User: The target is a DUF3055 family protein from Allobacillus, possibly just one domain: MSNVNMIKDETESTSVRYVSFSTEFRRYDFAFFESETIDDKVFILDLQSSHYTTVKKDELKSPKYYAHHFRVNEYEAEEIFEYLKENLK
The starting design is this 94-residue minibinder: DNDNVIEIEAEYDPEEGKYRARARYRGLEFDIVFFIMEDGRVRVIEVVVRDRRGRRVTFDISVNFAGDLEELLLFARGLVIILAVLFRIRLADN

Structure prediction before any mutation:
């Protein structure tokens, strides 16, 4: 009884999608993570910088949002935002 | 003071016929189980995350990866970063 510790031992299913694409001037590498732990949200990770954010698929914010969270310039943020609009469903 | 550093080691387990990668990040340990398919693609099948208190979450991962070694390492780092976040969120409910 004195040696009993409460140990949390759980299993969770996680969906991961790796995306790599290039423009004329830059390559982007992202990972999209979905799980029951974050309900209807998706984690979006910039694999090169390790910066990330979480958004709802139906509330994609704006280019300025991604410039801030990914620490990229406004041109890069526009490319990211347009990609998300077309591919995050 | 390297809690943001991700260290990854990988080895083959001949008894299980699988590869195991181990990582440490932000006080967590990660055991990543994957295998290399006949066409050279990598399939990650689970990641077990443990903290120093012995709490554990197993993440069943459904992803096939077809990239070079550099891309595989980037992907592995991404898994570690996000799963550390998911681990903390999941256990904060307790």
């Amino acid at each position: 009884m004195s040696n009993v510790n409460m140990i949390k031992d759980e299993t969770e299913s996680t969906s991961v999608r790796y995306v790599s694409f290039s423009t004329e001037f830059r390559r982007y590498d992202f990972a999209f993570f979905e799980s029951e732990t974050i309900d209807d949200k998706v984690f979006i990770l910039d694999l090169q910088s390790s910066h990330y954010t979480t958004v709802k698929k139906d509330e994609l914010k704006s280019p300025k949002y991604y410039a801030h969270h990914f620490r990229v310039n406004e041109y890069e943020a526009e490319e990211i935002f347009e990609y998300l609009k077309e591919n995050l469903k | 003071d390297n809690d943001n550093v991700i260290e990854i080691e990988a080895e083959y387990d001949p008894e299980e016929g699988k590869y195991r990668a181990r990582a440490r990040y932000r006080g967590l340990e990660f055991d990543i189980v994957f295998f290399i398919m006949e066409d050279g693609r990598v399939r990650v099948i689970e990641v077990v995350v443990r903290d120093r208190r012995g709490r554990r979450v197993t993440f069943d991962i459904s992803v096939n990866f077809a990239g070079d070694l550099e891309e595989l390492l980037l992907f592995a780092r991404g898994l570690v970063i996000i799963l550390a976040v998911l681990f903390r969120i999941r256990l904060a409910d307790n």
Where do they meet?

Advisor: A binder strand pairs with the target's backbone from Lys8 to Thr14, while a binder helix covers target Val16, Tyr18, Phe33, Phe43, Leu45 and Tyr52. The structures here are models, so every effect on binding is a prediction. Each trial changes the incumbent, the best design so far.

User: What do p.Ser62Trp and p.Leu74Ser do?

Advisor: Binder Ser62 grazes target Thr14 and Val16; Leu74 grazes target Leu47 and Gln48. The pair is predicted to weaken binding. Both replacements remain peripheral, and binder Ile82 loses target Tyr52. The bulky tryptophan apparently finds no pocket to fill.

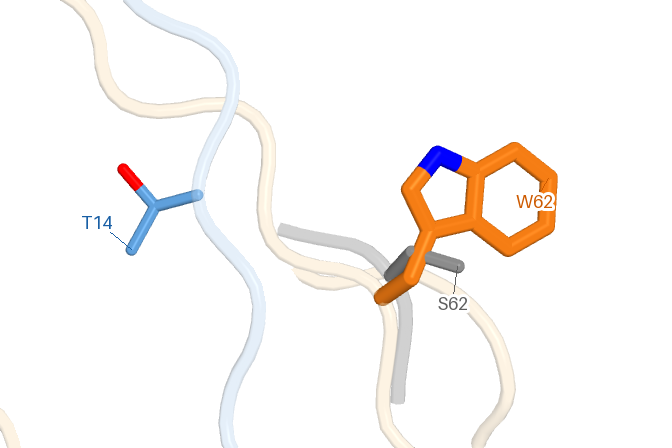
The change p.Ser62Trp beside target Thr14, with the old side chain gray, the new orange and target residues blue. Each close-up shows one of several predicted models, with close polar atoms joined by dashes; the text follows the consensus of the predictions, so the two can differ.

User: And p.Glu71Val with p.Arg77Ile?

Advisor: Binder Glu71 forms a salt bridge with target Arg27, and Arg77 brushes target Ser50. These changes are expected to reduce affinity, though the pose is uncertain. Valine cannot pair with arginine, which may contribute.

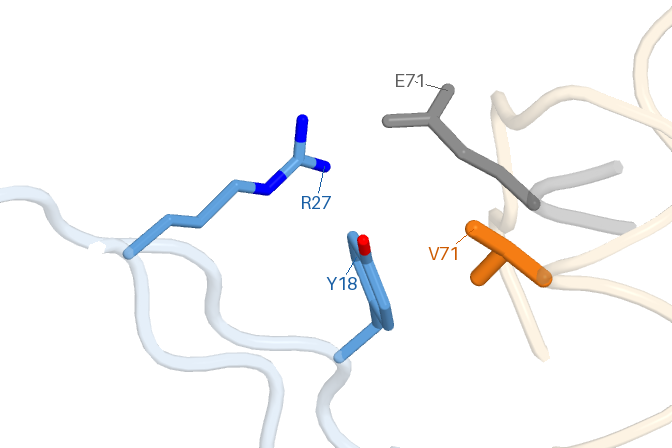
The change p.Glu71Val with target Tyr18 and Arg27.

User: What about p.Arg77Met, p.Leu79Trp and p.Arg90Leu?

Advisor: Besides Arg77's light contact, binder Leu79 rests against target Phe33, while Arg90 bridges to target Glu10 and Glu12 and hydrogen-bonds to Thr37. The modelled interaction gets much weaker, with no reliable pose. Leucine cannot balance the glutamates' charge, and tryptophan may crowd the helix face.

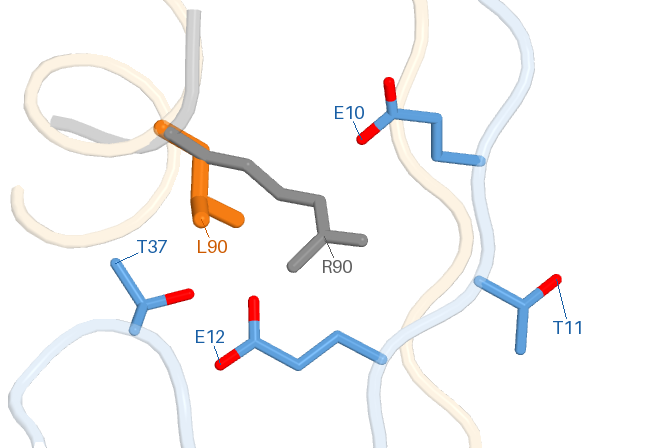
The change p.Arg90Leu, overlaid on the incumbent's pose, with target Glu10, Thr11, Glu12 and Thr37.

User: How do p.Val57Thr and p.Ile82Asn fare?

Advisor: Binder Val57 just reaches target Glu10, whereas Ile82 nestles among target Phe33, Phe43, Leu45 and Tyr52. Binding is predicted to weaken sharply, and the placement is doubtful. Burying a polar amide in that hydrophobic cluster is the likelier cost.

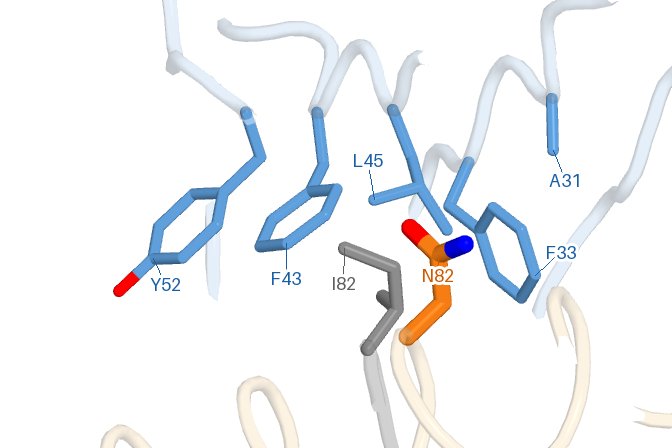
The change p.Ile82Asn among target Ala31, Phe33, Phe43, Leu45 and Tyr52.

User: What of p.Gly78Tyr with p.Leu86Val?

Advisor: Binder Gly78 lies close to target Phe33, Leu45 and Leu47, and Leu86 leans on target Phe43. This is expected to hurt greatly, with no trustworthy pose emerging. Glycine may let the helix approach closely, and valine has less reach than leucine.

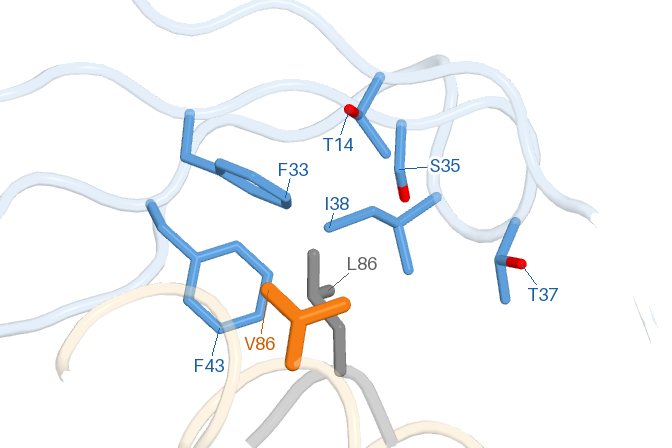
The change p.Leu86Val with target Thr14, Phe33, Ser35, Thr37, Ile38 and Phe43.

User: Suppose we take p.Phe59Arg, p.Ile61His and p.Leu74Ala?

Advisor: Binder Phe59 lies against target Glu12, Ile61 against target Thr14, and Leu74 near target Leu47 and Gln48. Together the changes are predicted to impair binding severely. The pose is unresolved, but losing hydrophobic bulk along the strand could loosen its fit.

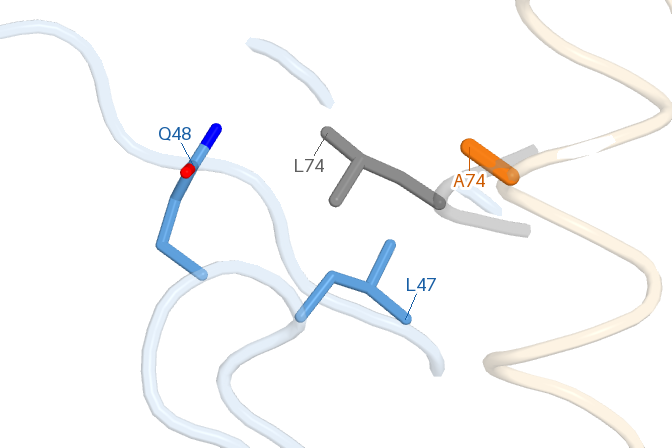
The change p.Leu74Ala, overlaid on the incumbent's pose, with target Leu47 and Gln48.

User: And p.Arg56Lys, p.Ile61Asp and p.Gly78Ser?

Advisor: Binder Arg56 makes backbone hydrogen bonds with target Lys8 and Glu10; Ile61 and Gly78 sit as before. Expected affinity falls steeply, and the arrangement is uncertain. Lysine preserves the charge, so suspicion falls more on partly burying aspartate or crowding the glycine's position.

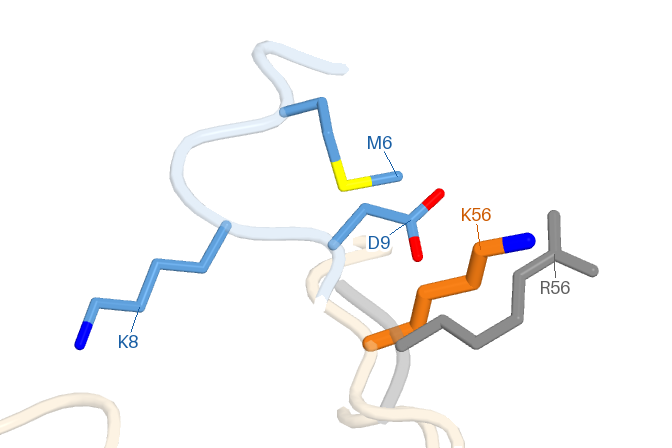
The change p.Arg56Lys with target Met6, Lys8 and Asp9.

User: What happens with p.Arg56Leu and p.Leu86Ala?

Advisor: Binder Arg56 pairs with the target strand, and Leu86 meets target Phe43. The modelled interaction becomes far weaker, without a dependable pose. Alanine could leave a gap over Phe43, and leucine removes a positive charge near target Asp9.

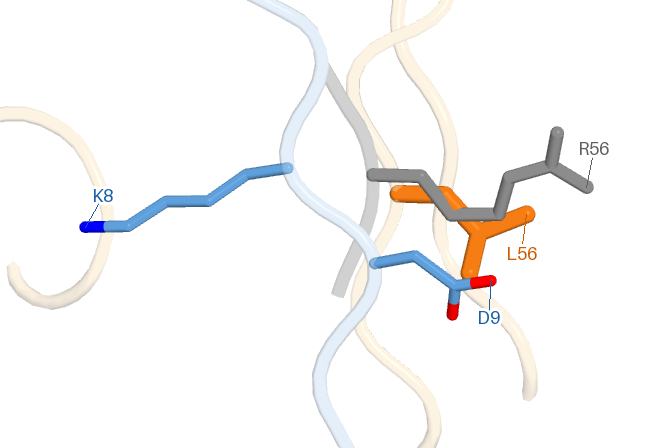
The change p.Arg56Leu with target Lys8 and Asp9.

User: How about p.Glu71Gln and p.Ile81Val?

Advisor: Binder Glu71 pairs with target Arg27, and Ile81 covers target Ser50 and Tyr52. Predicted binding is essentially unchanged, so the incumbent stays. Gln71 hydrogen-bonds to target Tyr18, while Val81 has no consistent contact. The salt bridge seems dispensable when another polar contact replaces it.

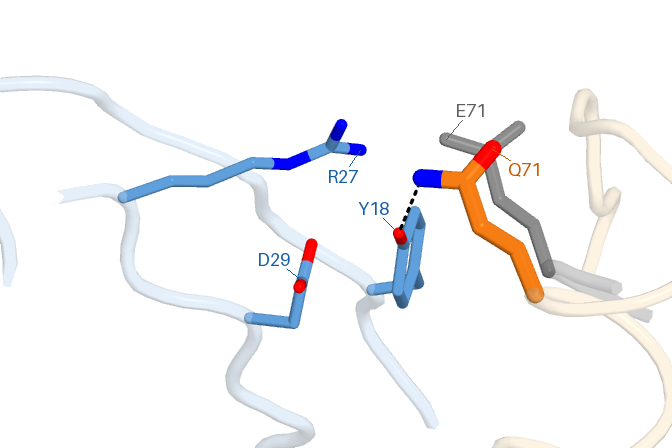
The change p.Glu71Gln with target Tyr18, Arg27 and Asp29.

User: What do p.Ile61Ser and p.Ser62Met bring?

Advisor: Binder Ile61 contacts target Thr14, and Ser62 skims Thr14 and Val16. They are expected to reduce affinity, although the pose is unclear. Like the histidine and aspartate variants, this one suggests position 61 prefers a hydrophobic side chain.

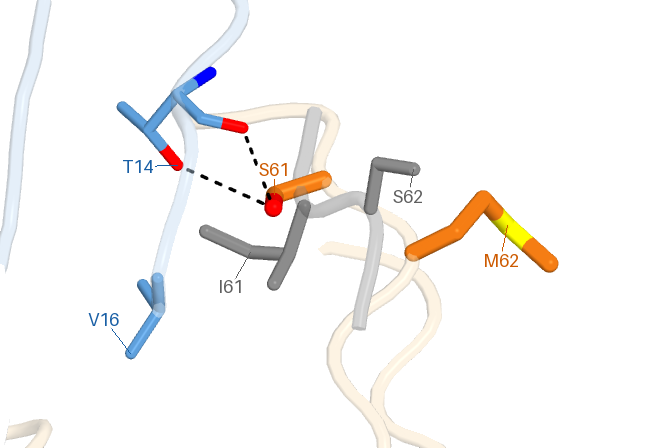
The changes p.Ile61Ser and p.Ser62Met with target Thr14 and Val16.

User: And p.Arg56Leu alongside p.Gly78Phe?

Advisor: Binder Arg56 bonds to the target backbone, and Gly78 faces target Phe33, Leu45 and Leu47. This is predicted to weaken binding greatly, leaving the placement in doubt. Tyrosine, serine and phenylalanine at 78 all accompany large losses, suggesting little room there, though none is tested alone.

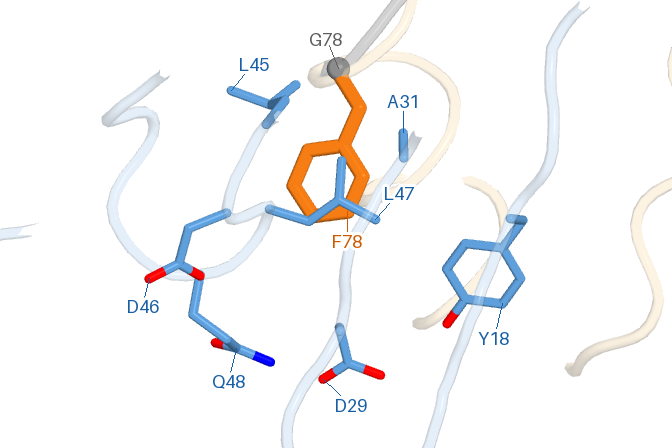
The change p.Gly78Phe, overlaid on the incumbent's pose, with target Tyr18, Asp29, Ala31, Leu45, Asp46, Leu47 and Gln48.

User: What about p.Phe59Leu and p.Glu71Ala?

Advisor: Binder Phe59 covers target Glu12, and Glu71 bridges to target Arg27. The pair is expected to hurt badly, and no pose is convincing. Leucine may substitute poorly for a flat ring, while alanine, unlike glutamine, offers no polar contact.

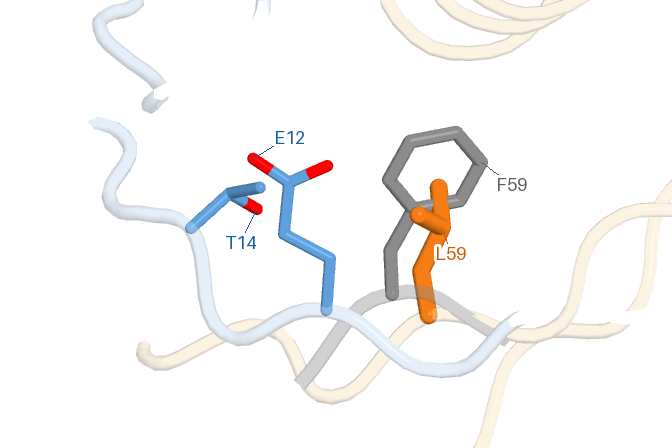
The change p.Phe59Leu with target Glu12 and Thr14.

User: How does p.Ile81Val combine with p.Val85Phe?

Advisor: Binder Ile81 touches target Ser50 and Tyr52; Val85 touches target Phe43 and Tyr52. The modelled interaction holds about level, and the incumbent remains. Val81 meets target Leu45, while Phe85 additionally reaches target Phe33, Ile38 and Thr54. However, binder Leu79 loses Phe33 and Ile82 loses Tyr52, so the ring may merely redistribute packing.

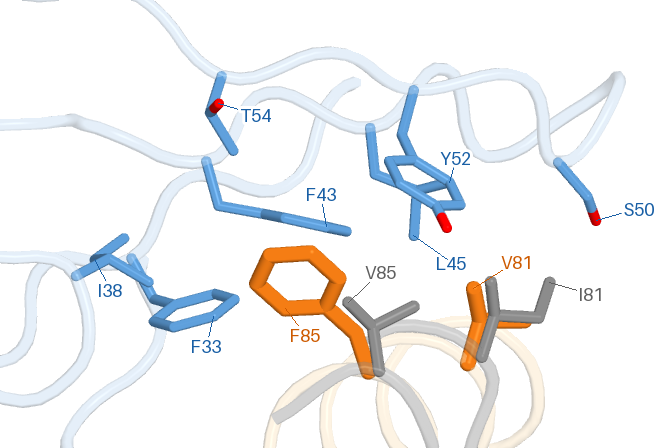
The changes p.Val85Phe and p.Ile81Val with target Phe33, Ile38, Phe43, Leu45, Ser50, Tyr52 and Thr54.

User: And p.Arg55Met with p.Ser62Gln?

Advisor: Binder Arg55 lies along target Lys8, and Ser62 grazes target Thr14 and Val16. Expected affinity hardly moves, so neither change is kept. Both replacements retain those contacts, though binder Leu91 loses Lys8. Position 55 probably contributes through its long chain more than its charge.

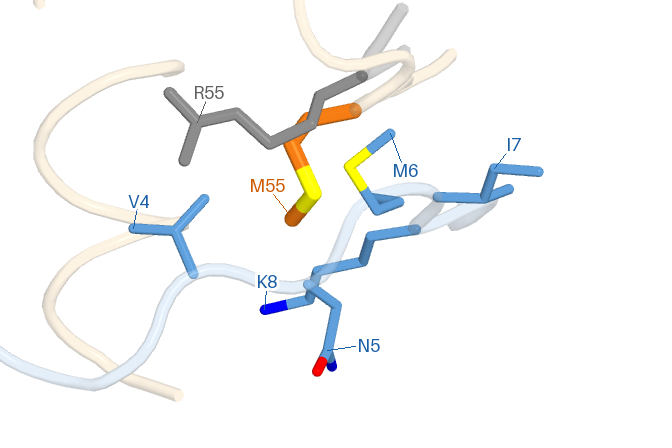
The change p.Arg55Met with target Val4, Asn5, Met6, Ile7 and Lys8.

User: What follows from p.Asp60Glu and p.Arg90Lys?

Advisor: Binder Asp60 pairs through its backbone with target Glu12 and Thr14; Arg90 engages target Glu10, Glu12 and Thr37. The changes are predicted to improve binding, and both enter the incumbent. Glu60 keeps the pairing and reaches target Thr11, Lys90 keeps the salt bridges but drops Thr37, and binder Ile61 gains target Val16. A snugger strand may explain it, but neither change can be credited alone.

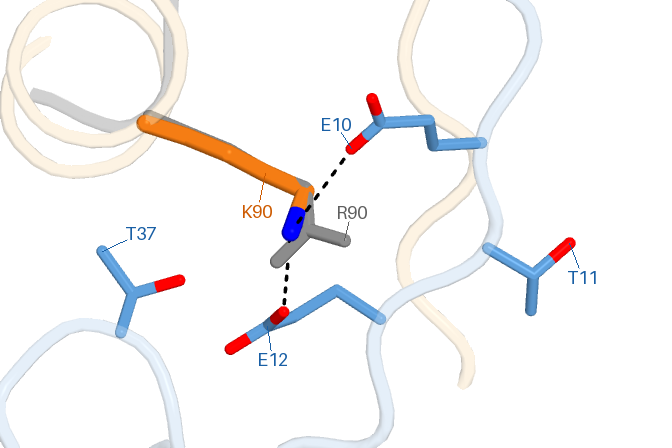
The change p.Arg90Lys with target Glu10, Thr11, Glu12 and Thr37.

User: What of p.Thr58Tyr and p.Ile89Val?

Advisor: Binder Thr58 makes backbone bonds with target Glu10 and Glu12, and Ile89 rests on target Thr37. The modelled interaction gets weaker. Those contacts survive, and Tyr58 adds target Thr11, but binder Arg55, Val63 and Ile82 lose target Lys8, Val16 and Tyr52, respectively. The local gain may come at the expense of the wider fit.

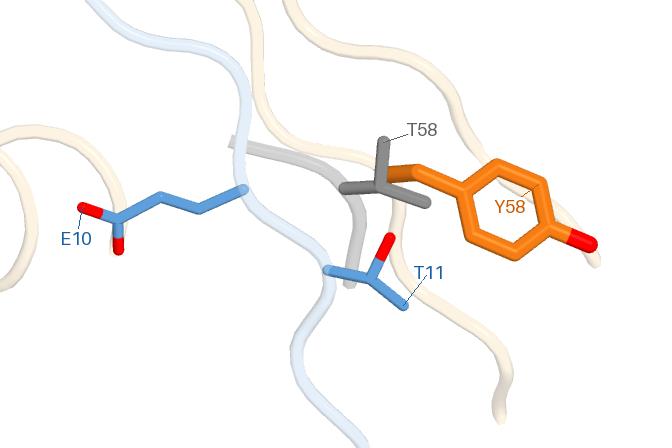
The change p.Thr58Tyr with target Glu10 and Thr11.

User: And p.Ser62Thr, p.Val63Thr and p.Leu74Arg?

Advisor: In the incumbent, binder Ser62 pairs with the backbone of target Thr14 and Val16, Val63 touches Val16, and Leu74 touches target Leu47. This set is expected to enhance affinity greatly, and all three are carried forward. The contacts persist, Thr63 adds a hydrogen bond to Val16's backbone, and binder Asn64 now meets target Arg17 and bonds to Tyr18's backbone. Threonine favors strands and may help extend the pairing, although Arg74 could also contribute.

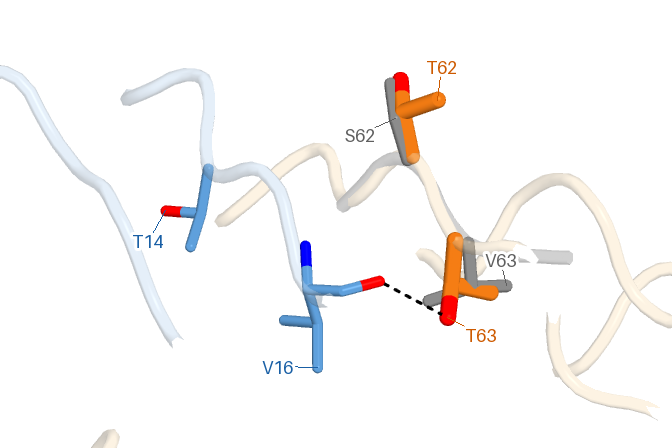
The changes p.Ser62Thr and p.Val63Thr with target Thr14 and Val16.

User: What do p.Val48Ile, p.Asn64Asp and p.Ile81Val do?

Advisor: Binder Val48 has no lasting target contact, Asn64 engages target Arg17 and Tyr18, and Ile81 covers target Ser50 and Tyr52. They are predicted to impair binding heavily. Ile48 stays off the interface, Asp64 only brushes target Val16, Val81 keeps just Tyr52, and binder Phe75 loses target Leu47. Since Val81 appears earlier without a net loss, aspartate is the likelier cause, perhaps because it lacks asparagine's hydrogen-bond donor.

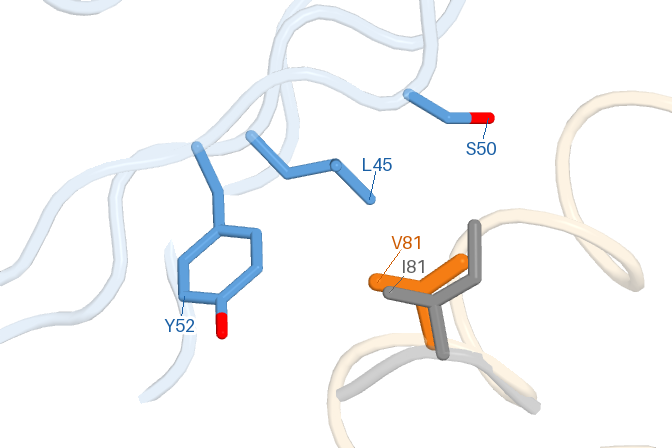
The change p.Ile81Val with target Leu45, Ser50 and Tyr52.

User: Which design is best overall, and what does this target want?

Advisor: The best carries p.Asp60Glu, p.Ser62Thr, p.Val63Thr, p.Leu74Arg and p.Arg90Lys. It is predicted to bind far more strongly than the start, with a confidently modelled interface.

Its sequence is: DNDNVIEIEAEYDPEEGKYRARARYRGLEFDIVFFIMEDGRVRVIEVVVRDRRGRRVTFEITTNFAGDLEELLRFARGLVIILAVLFRIKLADN

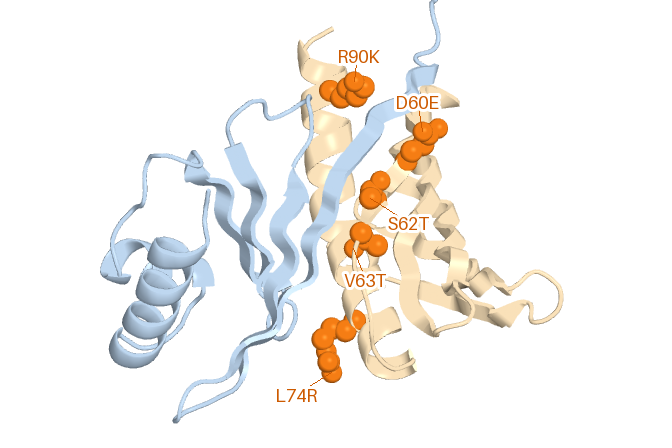
The whole final complex, with the target pale blue, the binder pale orange and side chains differing from the start as orange spheres.

Because the changes come in groups, individual preferences remain inferences. The predictions favor a binder strand paired along target Lys8 to Val16, with Arg56 near target Asp9, an aromatic ring at 59, glutamate at 60, a hydrophobic residue at 61, threonines at 62 and 63, and Asn64 reaching target Tyr18.

On the binder helix, they favor hydrophobic Phe75, Leu79, Ile82 and Leu86 over the target's nonpolar face, with glycine at 78. Around that patch, they favor glutamate or glutamine at 71, accommodate arginine at 74, and prefer a positive charge at 90 for target Glu10 and Glu12. They argue against polar residues at 61 or 82, any added bulk at 78, shorter side chains at 86, and aspartate at 64.